The site on this bacterial DUF1508 domain-containing protein poses a mixed chemical problem. Its strands display aromatic and aliphatic side chains among acidic ones, while a neighbouring loop carries lysine and arginine. An antibody Fv has to cover the greasy parts while accommodating both kinds of charge. All the structures and binding changes described here come from a computational model, and none has been observed experimentally.

The target sequence is: MKFTSAVNPQTHPVMGDNVSSLEIVSEDGAYYLFRISAKGRLLGDTWHQSIEEAMRQATNEFSVNPGDWMQVDD

The starting Fv is: VH: EVQLVESGGGLVKPGGSLRLSCAASGFTFSGHHMHWVRQAPGKGLEWVSSIRGHGGRAYYADSVKGRFTISRDNSGNSLFLQMNSLRVEDTAVYYCARDGYDDNDGINLGDLENWGQGTLVTVSS VL: QSVLTQTPSASGTPGQRVTISCSGSRSNLESMTLYWFQQFPGAAPQLLIYRDDKRSSGVPARFSGSKSDTSASLAISGLRSEDEAHYYCAALYYRPLYLVFGGGTKVTVL

Predicted structure:
């Protein structure tokens, strides 16, 4: 399962590139929130125990609305 | 200090099997992606397989897909490579490598600073 | 799978600058993380450059990396005899997770 959301670009505090989109990827109870540049480079990710925790992190960090997530096929 | 120690290499006939182990110490194993990389005698480095820190999602080079299985035991700080249907071209030194990425941190995206010293697999009749 | 192409050898005299190139054949390098490794005979590879252009801890400033859309370079300025080794570029992509190596460049110090 994969979910995506666009974000207003903001600078990643360590990598320096702008984060422009997010992905949540899940498998067997592991949920990864990916922070992605406009050119598709992964700038960082975090592990979460649930989709709700991953989405909450994205809301806190990027102000993404929970309803803005789009499910996509792998 | 970070240490990775491979074991399980040896001499095996074509079609045989071996199981490689990589014992990890000096860091929190469960958060790090891990890699197997091999080097045939006199040749360059070749990626073999990778596994995520959590969820255990595995990835394989086309040359080993269907024959090799990567796995990990996070409570035992160990990485494994089950090698089946071995071929002469699988002869190599096999290294385990730690991805410096810690999926609990979100900040330390990727270095490959830590490698074991390798274990030799020889496939011959 | 992506292929990274390196020239097989390069050489220089002490004090010179040597540049090693690495190019992708099937994918844009901009979406991948680029690494450089140094390997001495009988030893495991050692990380020199990560995240395209960052020096690993303890790596002298005379080593530098750069990356463009389709190629990457490792430069060794002030070449020293201890720099004689094999050098590998590698690309790491996390979506999906895979790692690919170039064929390696033997650097000889004359």
């Amino acid at each position: 399962m994969k979910f995506t959301s666009a974000v207003n670009p903001q600078t990643h505090p360590v990598m320096g590139d702008n984060v422009s989109s997010l992905e949540i990827v899940s498998e067997d109870g592991a949920y990864y929130l990916f922070r992605i540049s406009a050119k598709g480079r992964l700038l960082g990710d975090t592990w979460h125990q649930s989709i709700e925790e991953a989405m909450r992190q994205a809301t806190n960090e990027f102000s993404v609305n929970p309803g803005d997530w789009m499910q996509v096929d792998d | 200090e970070v240490q990775l120690v491979e074991s399980g290499g040896g001499l095996v006939k074509p079609g045989g099997s071996l199981r490689l182990s990589c014992a990890a110490s000096g860091f929190t194993f469960s958060g790090h992606h891990m890699h197997w990389v091999r080097q045939a005698p006199g040749k360059g480095l070749e990626w073999v397989s990778s596994i995520r820190g959590h969820g255990g999602r595995a990835y394989y080079a086309d040359s080993v897909k269907g024959r090799f299985t990567i796995s990990r035991d996070n409570s035992g700080n160990s990485l494994f490579l089950q090698m089946n249907s071995l071929r002469v071209e699988d002869t190599a030194v096999y290294y385990c490598a730690r991805d410096g990425y810690d999926d609990n941190d979100g900040i330390n995206l990727g270095d490959l600073e830590n490698w074991g010293q390798g274990t030799l697999v020889t496939v011959s009749s | 799978q992506s292929v990274l192409t390196q020239t097989p050898s390069a050489s220089g005299t002490p004090g010179q600058r040597v540049t090693i190139s690495c190019s992708g054949s099937r994918s844009n390098l901009e979406s991948m993380t680029l690494y450089w490794f140094q390997q001495f005979p009988g030893a495991a590879p050692q990380l020199l450059i990560y995240r395209d252009d960052k020096r690993s801890s303890g790596v002298p400033a005379r080593f530098s990396g750069s990356k463009s859309d389709t190629s990457a370079s490792l430069a060794i300025s002030g070449l020293r005899s201890e720099d004689e080794a094999h050098y590998y570029c590698a690309a790491l992509y996390y979506r999906p997770l895979y790692l690919v190596f170039g064929g390696g460049t033997k650097v000889t110090v004359l």

Numbering runs sequentially along each chain and follows no antibody scheme. Binder residues are labelled VH or VL, and unlabelled ones belong to the target. Each mutant is compared with the parent sequence, meaning the best design up to that point.

The first mutation, VL Asp52Tyr, replaces a CDR-L2 carboxylate that forms a salt bridge with Arg41. The mutant is a poorer predicted binder and is set aside. The model cannot place it with confidence, but a neutral ring plausibly makes a poor substitute for the arginine's counter-charge.

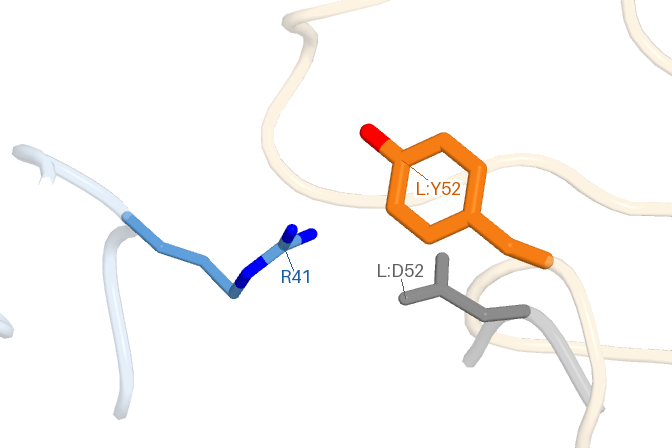
VL Asp52Tyr beside Arg41, with the old side chain gray, the new one orange and the target blue. Here and below, any dashes link polar atoms that lie close in one sampled model; the text follows the consensus of the predictions, so the two can differ.

VL Tyr94Phe removes the hydroxyl from a CDR-L3 ring that rests against Leu42. Predicted affinity rises, and this mutant becomes the parent sequence. The ring now touches Glu23, Phe34 and Ile36 as well as Leu42, probably because it settles into this largely hydrophobic patch more easily without a polar tip. Elsewhere, VH Arg52 gains a salt bridge with Asp45, VL Thr33 gains a hydrogen bond to Arg41, and VH Arg57 shifts its packing from Glu27 to Tyr32.

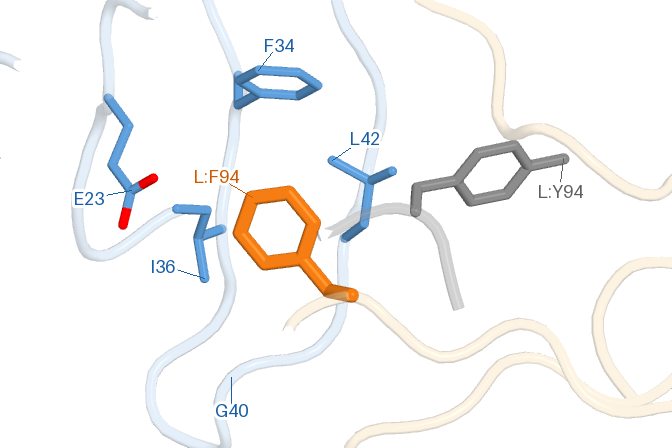
VL Tyr94Phe among Glu23, Phe34, Ile36 and Leu42.

In CDR-H2, VH Arg57Thr shortens a side chain that pairs with Glu27 and lies against Tyr32. Predicted binding is improved, and the threonine is kept. It packs against both residues and hydrogen-bonds to Tyr32. A compact polar group may make up for the lost salt bridge, since exposed ion pairs often contribute little.

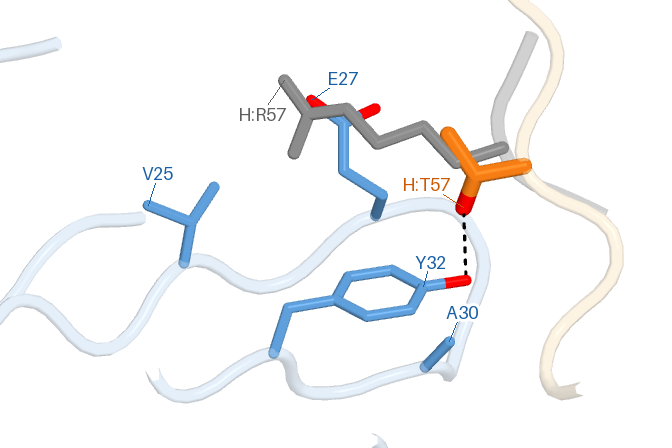
VH Arg57Thr near Glu27 and Tyr32.

The next mutant combines VH His54Thr, VL Thr33Asp and VL Phe94Trp. The histidine contacts Trp47 and makes a backbone hydrogen bond to Tyr32, the threonine bonds to Arg41, and the phenylalanine covers Phe34, Ile36 and Leu42. Predicted affinity falls sharply, so the parent sequence stays. No reliable pose emerges. Tryptophan may be too large for the patch, but with three contacts disturbed the blame cannot be assigned.

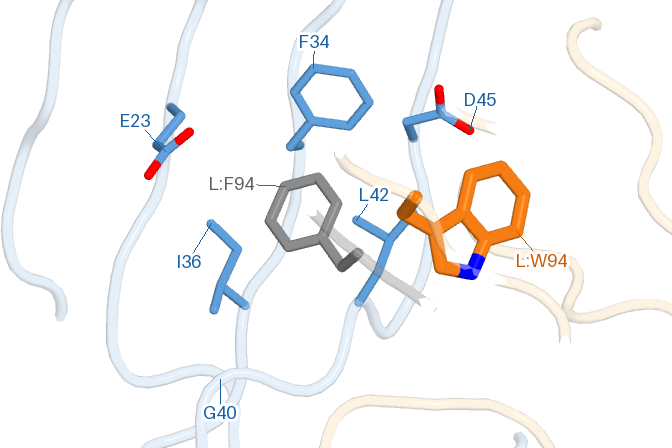
VL Phe94Trp with Phe34, Ile36 and Leu42.

VH Asn108Ile, VH Leu112Met and VL Leu97Ile alter more loosely engaged positions. In CDR-H3, the asparagine grazes Leu43, Gly44 and Asp45, and the leucine has no stable contact. The VL leucine only brushes Phe34 and Leu42. Together they give a better predicted binder, and all three are carried forward. VH Ile108 packs against Met15 and VL Ile97 against Phe34, while VH Met112 stays uninvolved. Added hydrophobic contact is a likely explanation, though no mutation is tested alone.

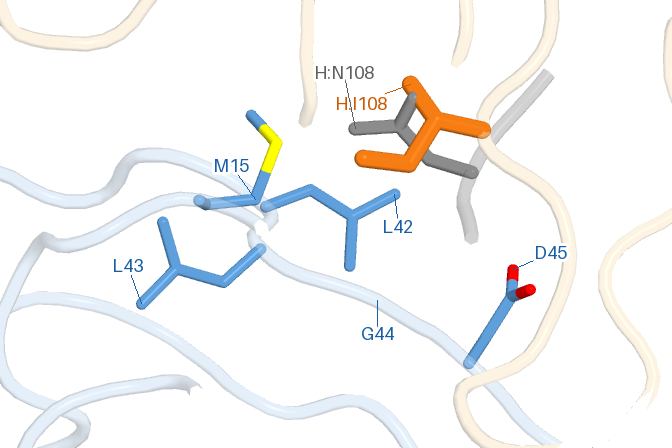
VH Asn108Ile near Met15, Leu43, Gly44 and Asp45.

VH Arg52Asp, VH Thr57Tyr and VL Phe94Tyr change the arginine that pairs with Asp45, the threonine bonded to Tyr32 and the ring on the hydrophobic patch. This combination is expected to hurt badly and is dropped. The model finds no convincing complex. Putting a negative charge opposite Asp45 is one reasonable suspect.

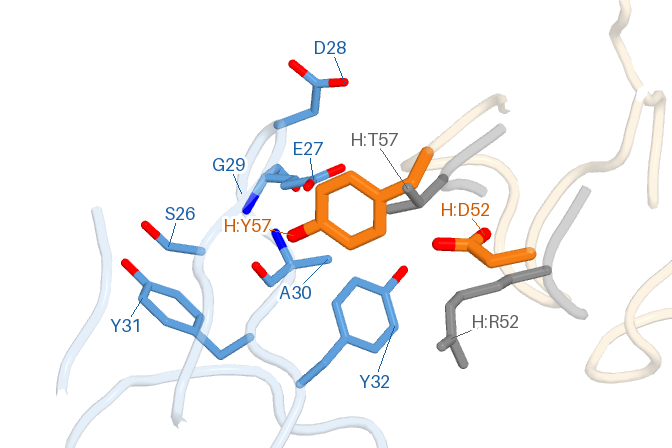
VH Thr57Tyr and VH Arg52Asp, overlaid on the parent's pose, near Glu27 and Tyr32.

Next come VH Ile107Ser, VL Glu30Asp and VL Leu92Phe. The isoleucine shares a main-chain hydrogen bond with Asp45, the CDR-L1 glutamate forms a salt bridge with Lys39, and the leucine makes no lasting contact. The set is expected to help and enters the parent sequence. VH Ser107 sits against Gly44 and bonds to the Asp45 backbone, VL Phe92 reaches Leu42, and VL Asp30 still touches Lys39 without the salt bridge. A close fit along the strand and more cover for Leu42 may outweigh that loss.

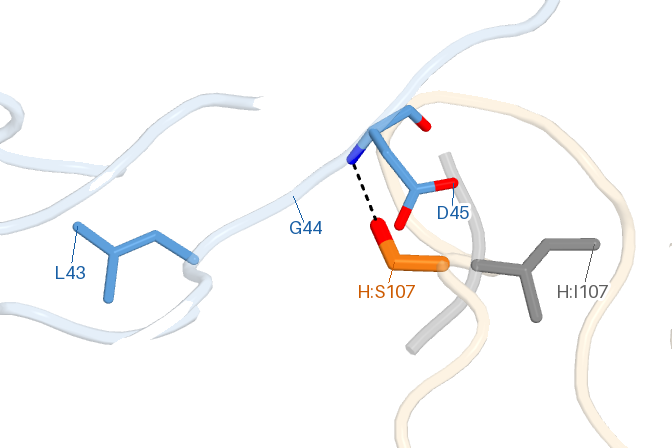
VH Ile107Ser alongside Leu43, Gly44 and Asp45.

VH His54Lys, VH Asp102Thr and VL Phe94Tyr replace the histidine at Tyr32 and Trp47, an aspartate with no steady partner, and the ring on the patch. Predicted binding is greatly reduced, and the mutant is discarded. VH Lys54 keeps Trp47 but loses the bond to Tyr32, and VL Tyr94 retains only Leu42. VL Met32 also loses its backbone bond to Arg41, and VL Phe92 leaves Leu42. New contacts, including a hydrogen bond from VH Thr102 to Asp45, apparently cannot compensate.

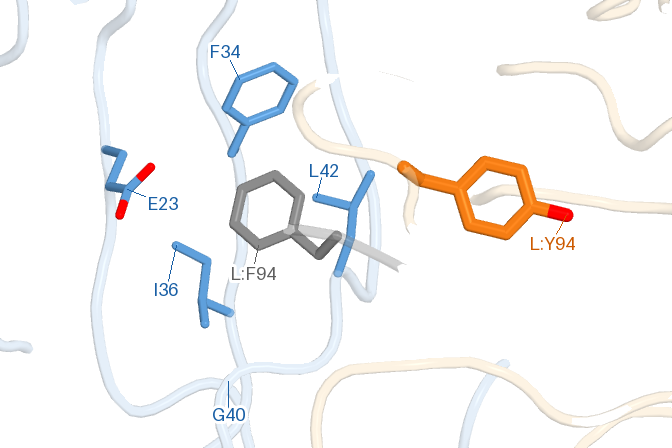
VL Phe94Tyr with Phe34, Ile36 and Leu42.

VH Gly55Asn, VH Thr57Ile and VL Arg51Glu act on a glycine skimming Ala30, Tyr32 and Trp47, the threonine at Glu27 and Tyr32, and an arginine lying against Met15. The result is a much poorer predicted binder, which is not kept. VH Asn55 bonds to Tyr32, VH Ile57 adds contact with Asp28, VL Glu51 still touches Met15, and VL Lys54 bonds to the Val14 backbone. However, VH positions 54 and 57 both lose their hydrogen bonds to Tyr32, which may matter more.

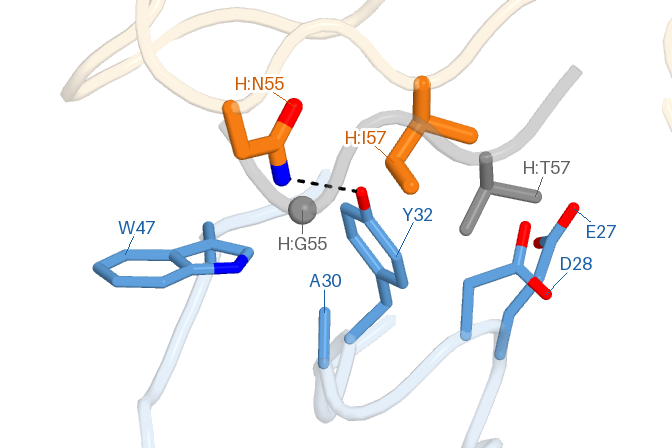
VH Thr57Ile and VH Gly55Asn near Glu27, Asp28, Tyr32 and Trp47.

VH Ser107Ile, VL Asp30Glu and VL Phe94Tyr restore three starting residues, replacing those now at Gly44 and Asp45, at Lys39, and on the patch. Predicted affinity falls, and the parent sequence stands. The Lys39 salt bridge returns, and VL Tyr94 bonds to Glu23 while still covering the patch, but VH Ile107 makes only glancing contact with Leu43 and Asp45. The lost backbone bond and the cost of burying a hydroxyl could both contribute.

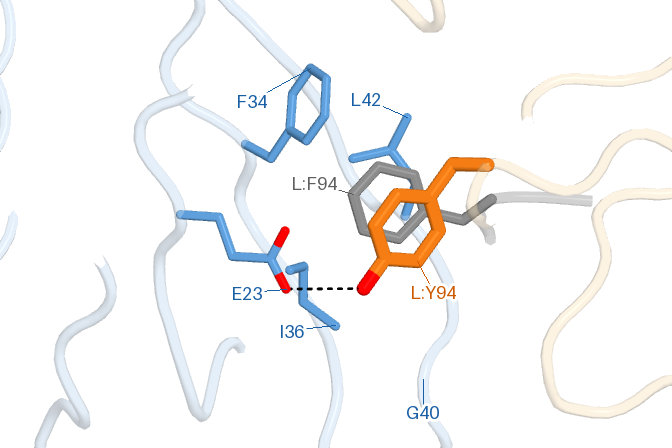
VL Phe94Tyr with Glu23, Phe34, Ile36 and Leu42.

In another mutant, VH Arg52Ile removes the partner of Asp45 and Tyr32, VH Leu109Met alters a residue touching Met15 and Leu42, and VL Leu92's replacement is itself changed by VL Phe92Arg, taking a ring off Leu42. Predicted binding drops steeply, and none is retained. Without a trustworthy pose, we can only suspect the lost salt bridge and the charge placed beside a leucine.

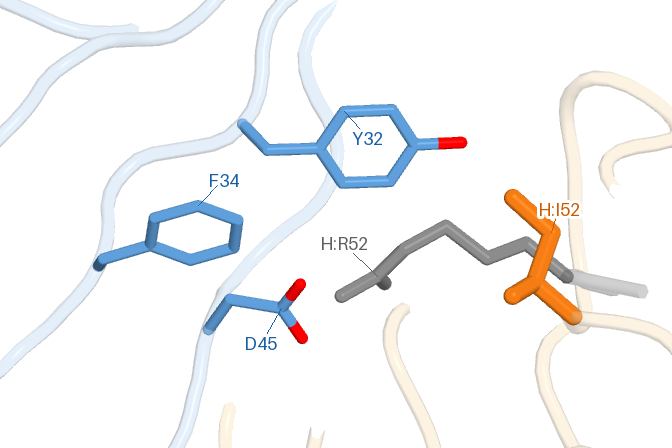
VH Arg52Ile near Tyr32, Phe34 and Asp45.

VH Asp103Lys, VL Ser31Tyr and VL Ile97Phe enlarge an aspartate brushing Asp45 and Thr46, a serine brushing the loop from Lys39 to Arg41, and the isoleucine on Phe34. The mutant is a far poorer predicted binder and is rejected. VL Tyr31 packs against Lys39, but neither VH Lys103 nor VL Phe97 holds a contact. The added bulk seems to fit badly, with Phe34 losing a partner.

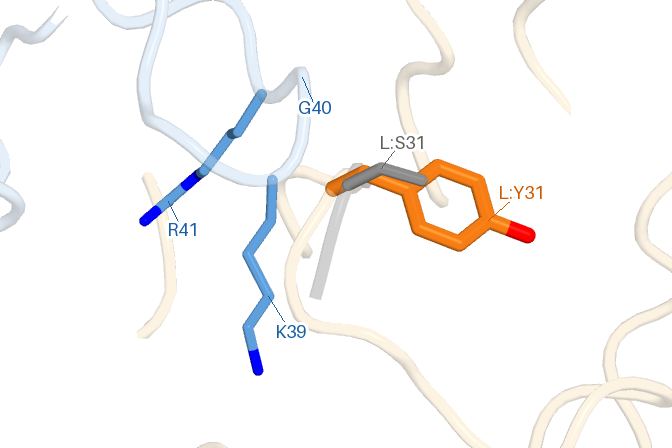
VL Ser31Tyr beside Lys39, Gly40 and Arg41.

VH Ser107Asn, VL Phe94Tyr and VL Leu99Val change the serine bonded to Asp45, the ring on the patch and a leucine with no persistent contact. Predicted affinity falls a long way, leaving the parent sequence in place. The complex is too uncertain to interpret, although the first two mutations both disturb established contacts.

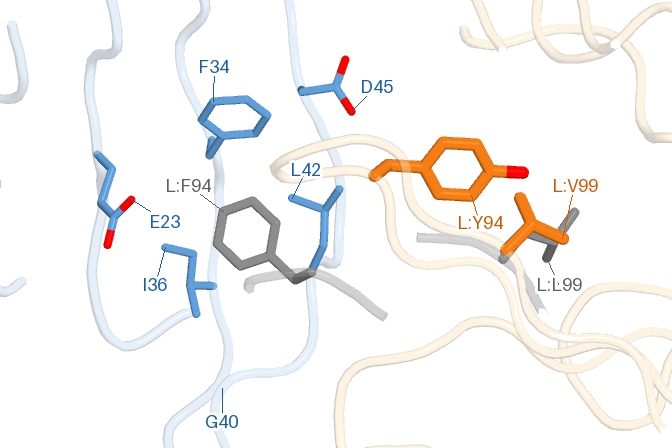
VL Phe94Tyr and VL Leu99Val, overlaid on the parent's pose, near Phe34, Ile36 and Leu42.

VH Gly55Ile, VL Ser31Trp and VL Thr33Glu replace the glycine near Tyr32 and Trp47, the serine beside the basic loop, and the threonine bonded to Arg41. They are expected to hurt severely and go no further. No dependable pose is found. Crowding is plausible, since two very small residues become bulky.

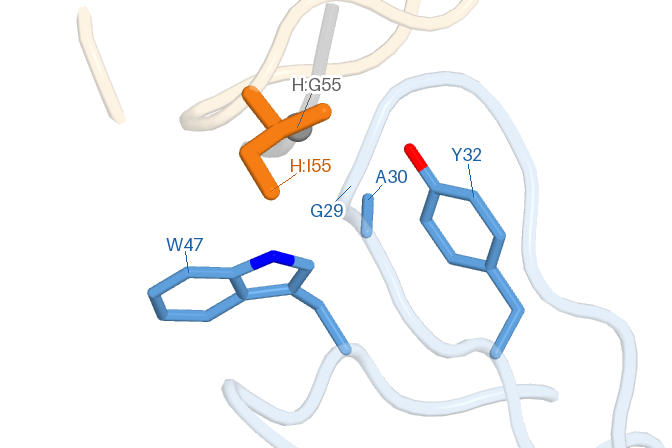
VH Gly55Ile, overlaid on the parent's pose, near Ala30, Tyr32 and Trp47.

VH Gly55Lys, VH Asp105Glu and VL Lys54Tyr involve the same glycine and two residues that graze Val14. Predicted binding is reduced, so the parent sequence is retained. VH Lys55 packs against Ala30 and Trp47, VH Glu105 brushes Asp45 and Thr46, and VL Tyr54 touches Val14 and bonds to its backbone. Yet VH His54 loses its bond to Tyr32, as it does in the VH Gly55Asn mutant, suggesting that glycine helps this loop hold its shape.

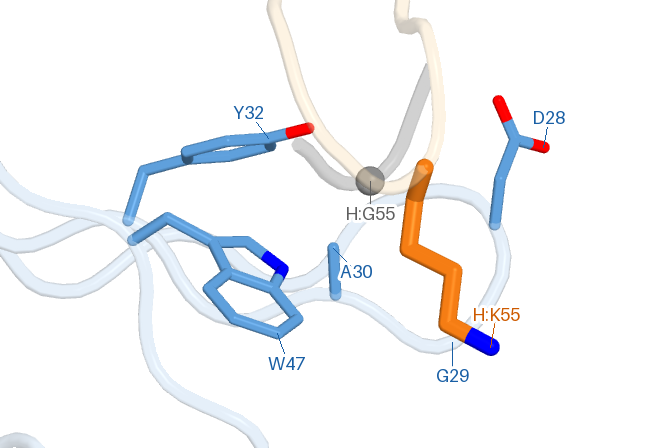
VH Gly55Lys near Ala30, Tyr32 and Trp47.

VL Ser56Pro changes a CDR-L2 residue with no regular target contact. Predicted binding is essentially unchanged, and the serine stays. Proline makes no stable contact either, as expected away from the interface.

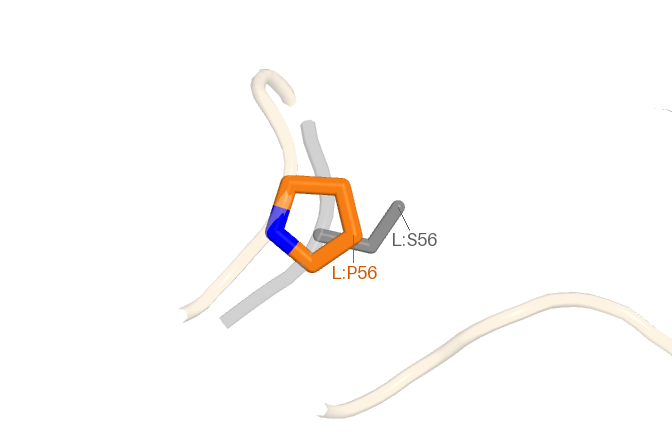
VL Ser56Pro, with no target residue close enough to draw.

VL Ser31Gly removes a side chain that lightly touches Lys39, Gly40 and Arg41. This gives a poorer predicted binder, which is not adopted. Glycine makes the same faint contacts, so these do not explain the result. A more flexible CDR-L1 is one possibility.

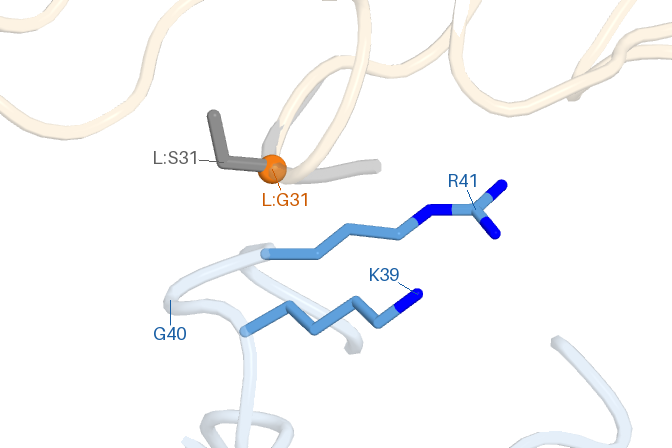
VL Ser31Gly beside Lys39, Gly40 and Arg41.

VH Thr57Arg replaces the threonine that touches Glu27 and bonds to Tyr32. Predicted affinity holds about level, and the threonine remains. Arginine regains the Glu27 salt bridge and packs against Tyr32 without the hydrogen bond. The two interactions appear to trade evenly here, so threonine's earlier advantage may depend on the surrounding sequence.

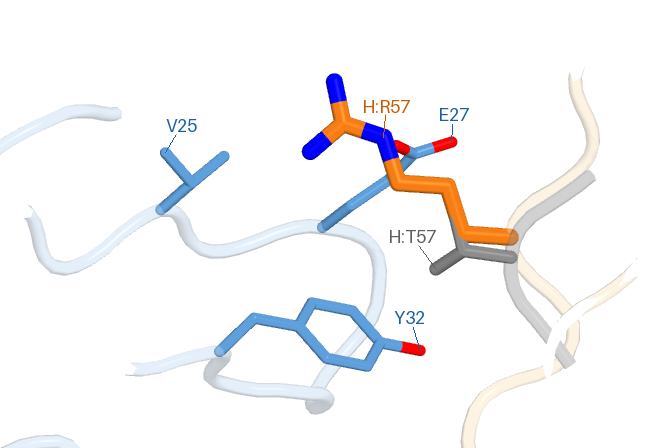
VH Thr57Arg near Glu27 and Tyr32.

The best design carries VH Arg57Thr, Ile107Ser, Asn108Ile and Leu112Met, with VL Glu30Asp, Leu92Phe, Tyr94Phe and Leu97Ile. It is a far better predicted binder than the start, although its modelled interface is only moderately confident.

Its sequence is: VH: EVQLVESGGGLVKPGGSLRLSCAASGFTFSGHHMHWVRQAPGKGLEWVSSIRGHGGTAYYADSVKGRFTISRDNSGNSLFLQMNSLRVEDTAVYYCARDGYDDNDGSILGDMENWGQGTLVTVSS VL: QSVLTQTPSASGTPGQRVTISCSGSRSNLDSMTLYWFQQFPGAAPQLLIYRDDKRSSGVPARFSGSKSDTSASLAISGLRSEDEAHYYCAAFYFRPIYLVFGGGTKVTVL

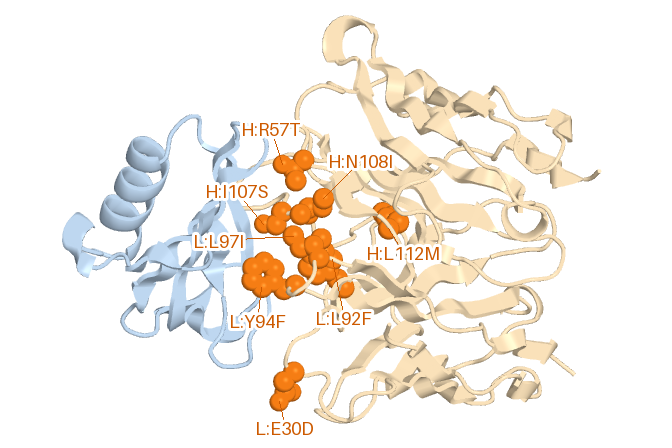
The final complex, with the target pale blue, the binder pale orange and the side chains that differ from the start as orange spheres.

For this target, the predictions favor nonpolar cover for Phe34, Ile36, Leu42 and Met15. Phenylalanine at VL 94 has the most direct support, joined by VL Phe92, VL Ile97 and VH Leu109. Around that patch they favor complementary charges: VL Asp52 for Arg41, VH Arg52 for Asp45 and VL Arg95 for Glu23, though only the first is tested alone. Hydrogen bonds complete the modelled interface, linking VH His54 and VH Thr57 to Tyr32, VH Ser107 and VH Ile108 to Asp45, and VL Met32 and VL Thr33 to Arg41. Arginine also serves at VH 57.

The predictions argue against tyrosine at VL 52 or VL 94 and glycine at VL 31. More tentatively, because the evidence comes from combined mutations, they discourage tryptophan at VL 94, bulky residues at VL 31 or VL 97, replacing VH Arg52 or VH Gly55, and gaining peripheral contacts at the expense of the hydrogen bonds to Tyr32.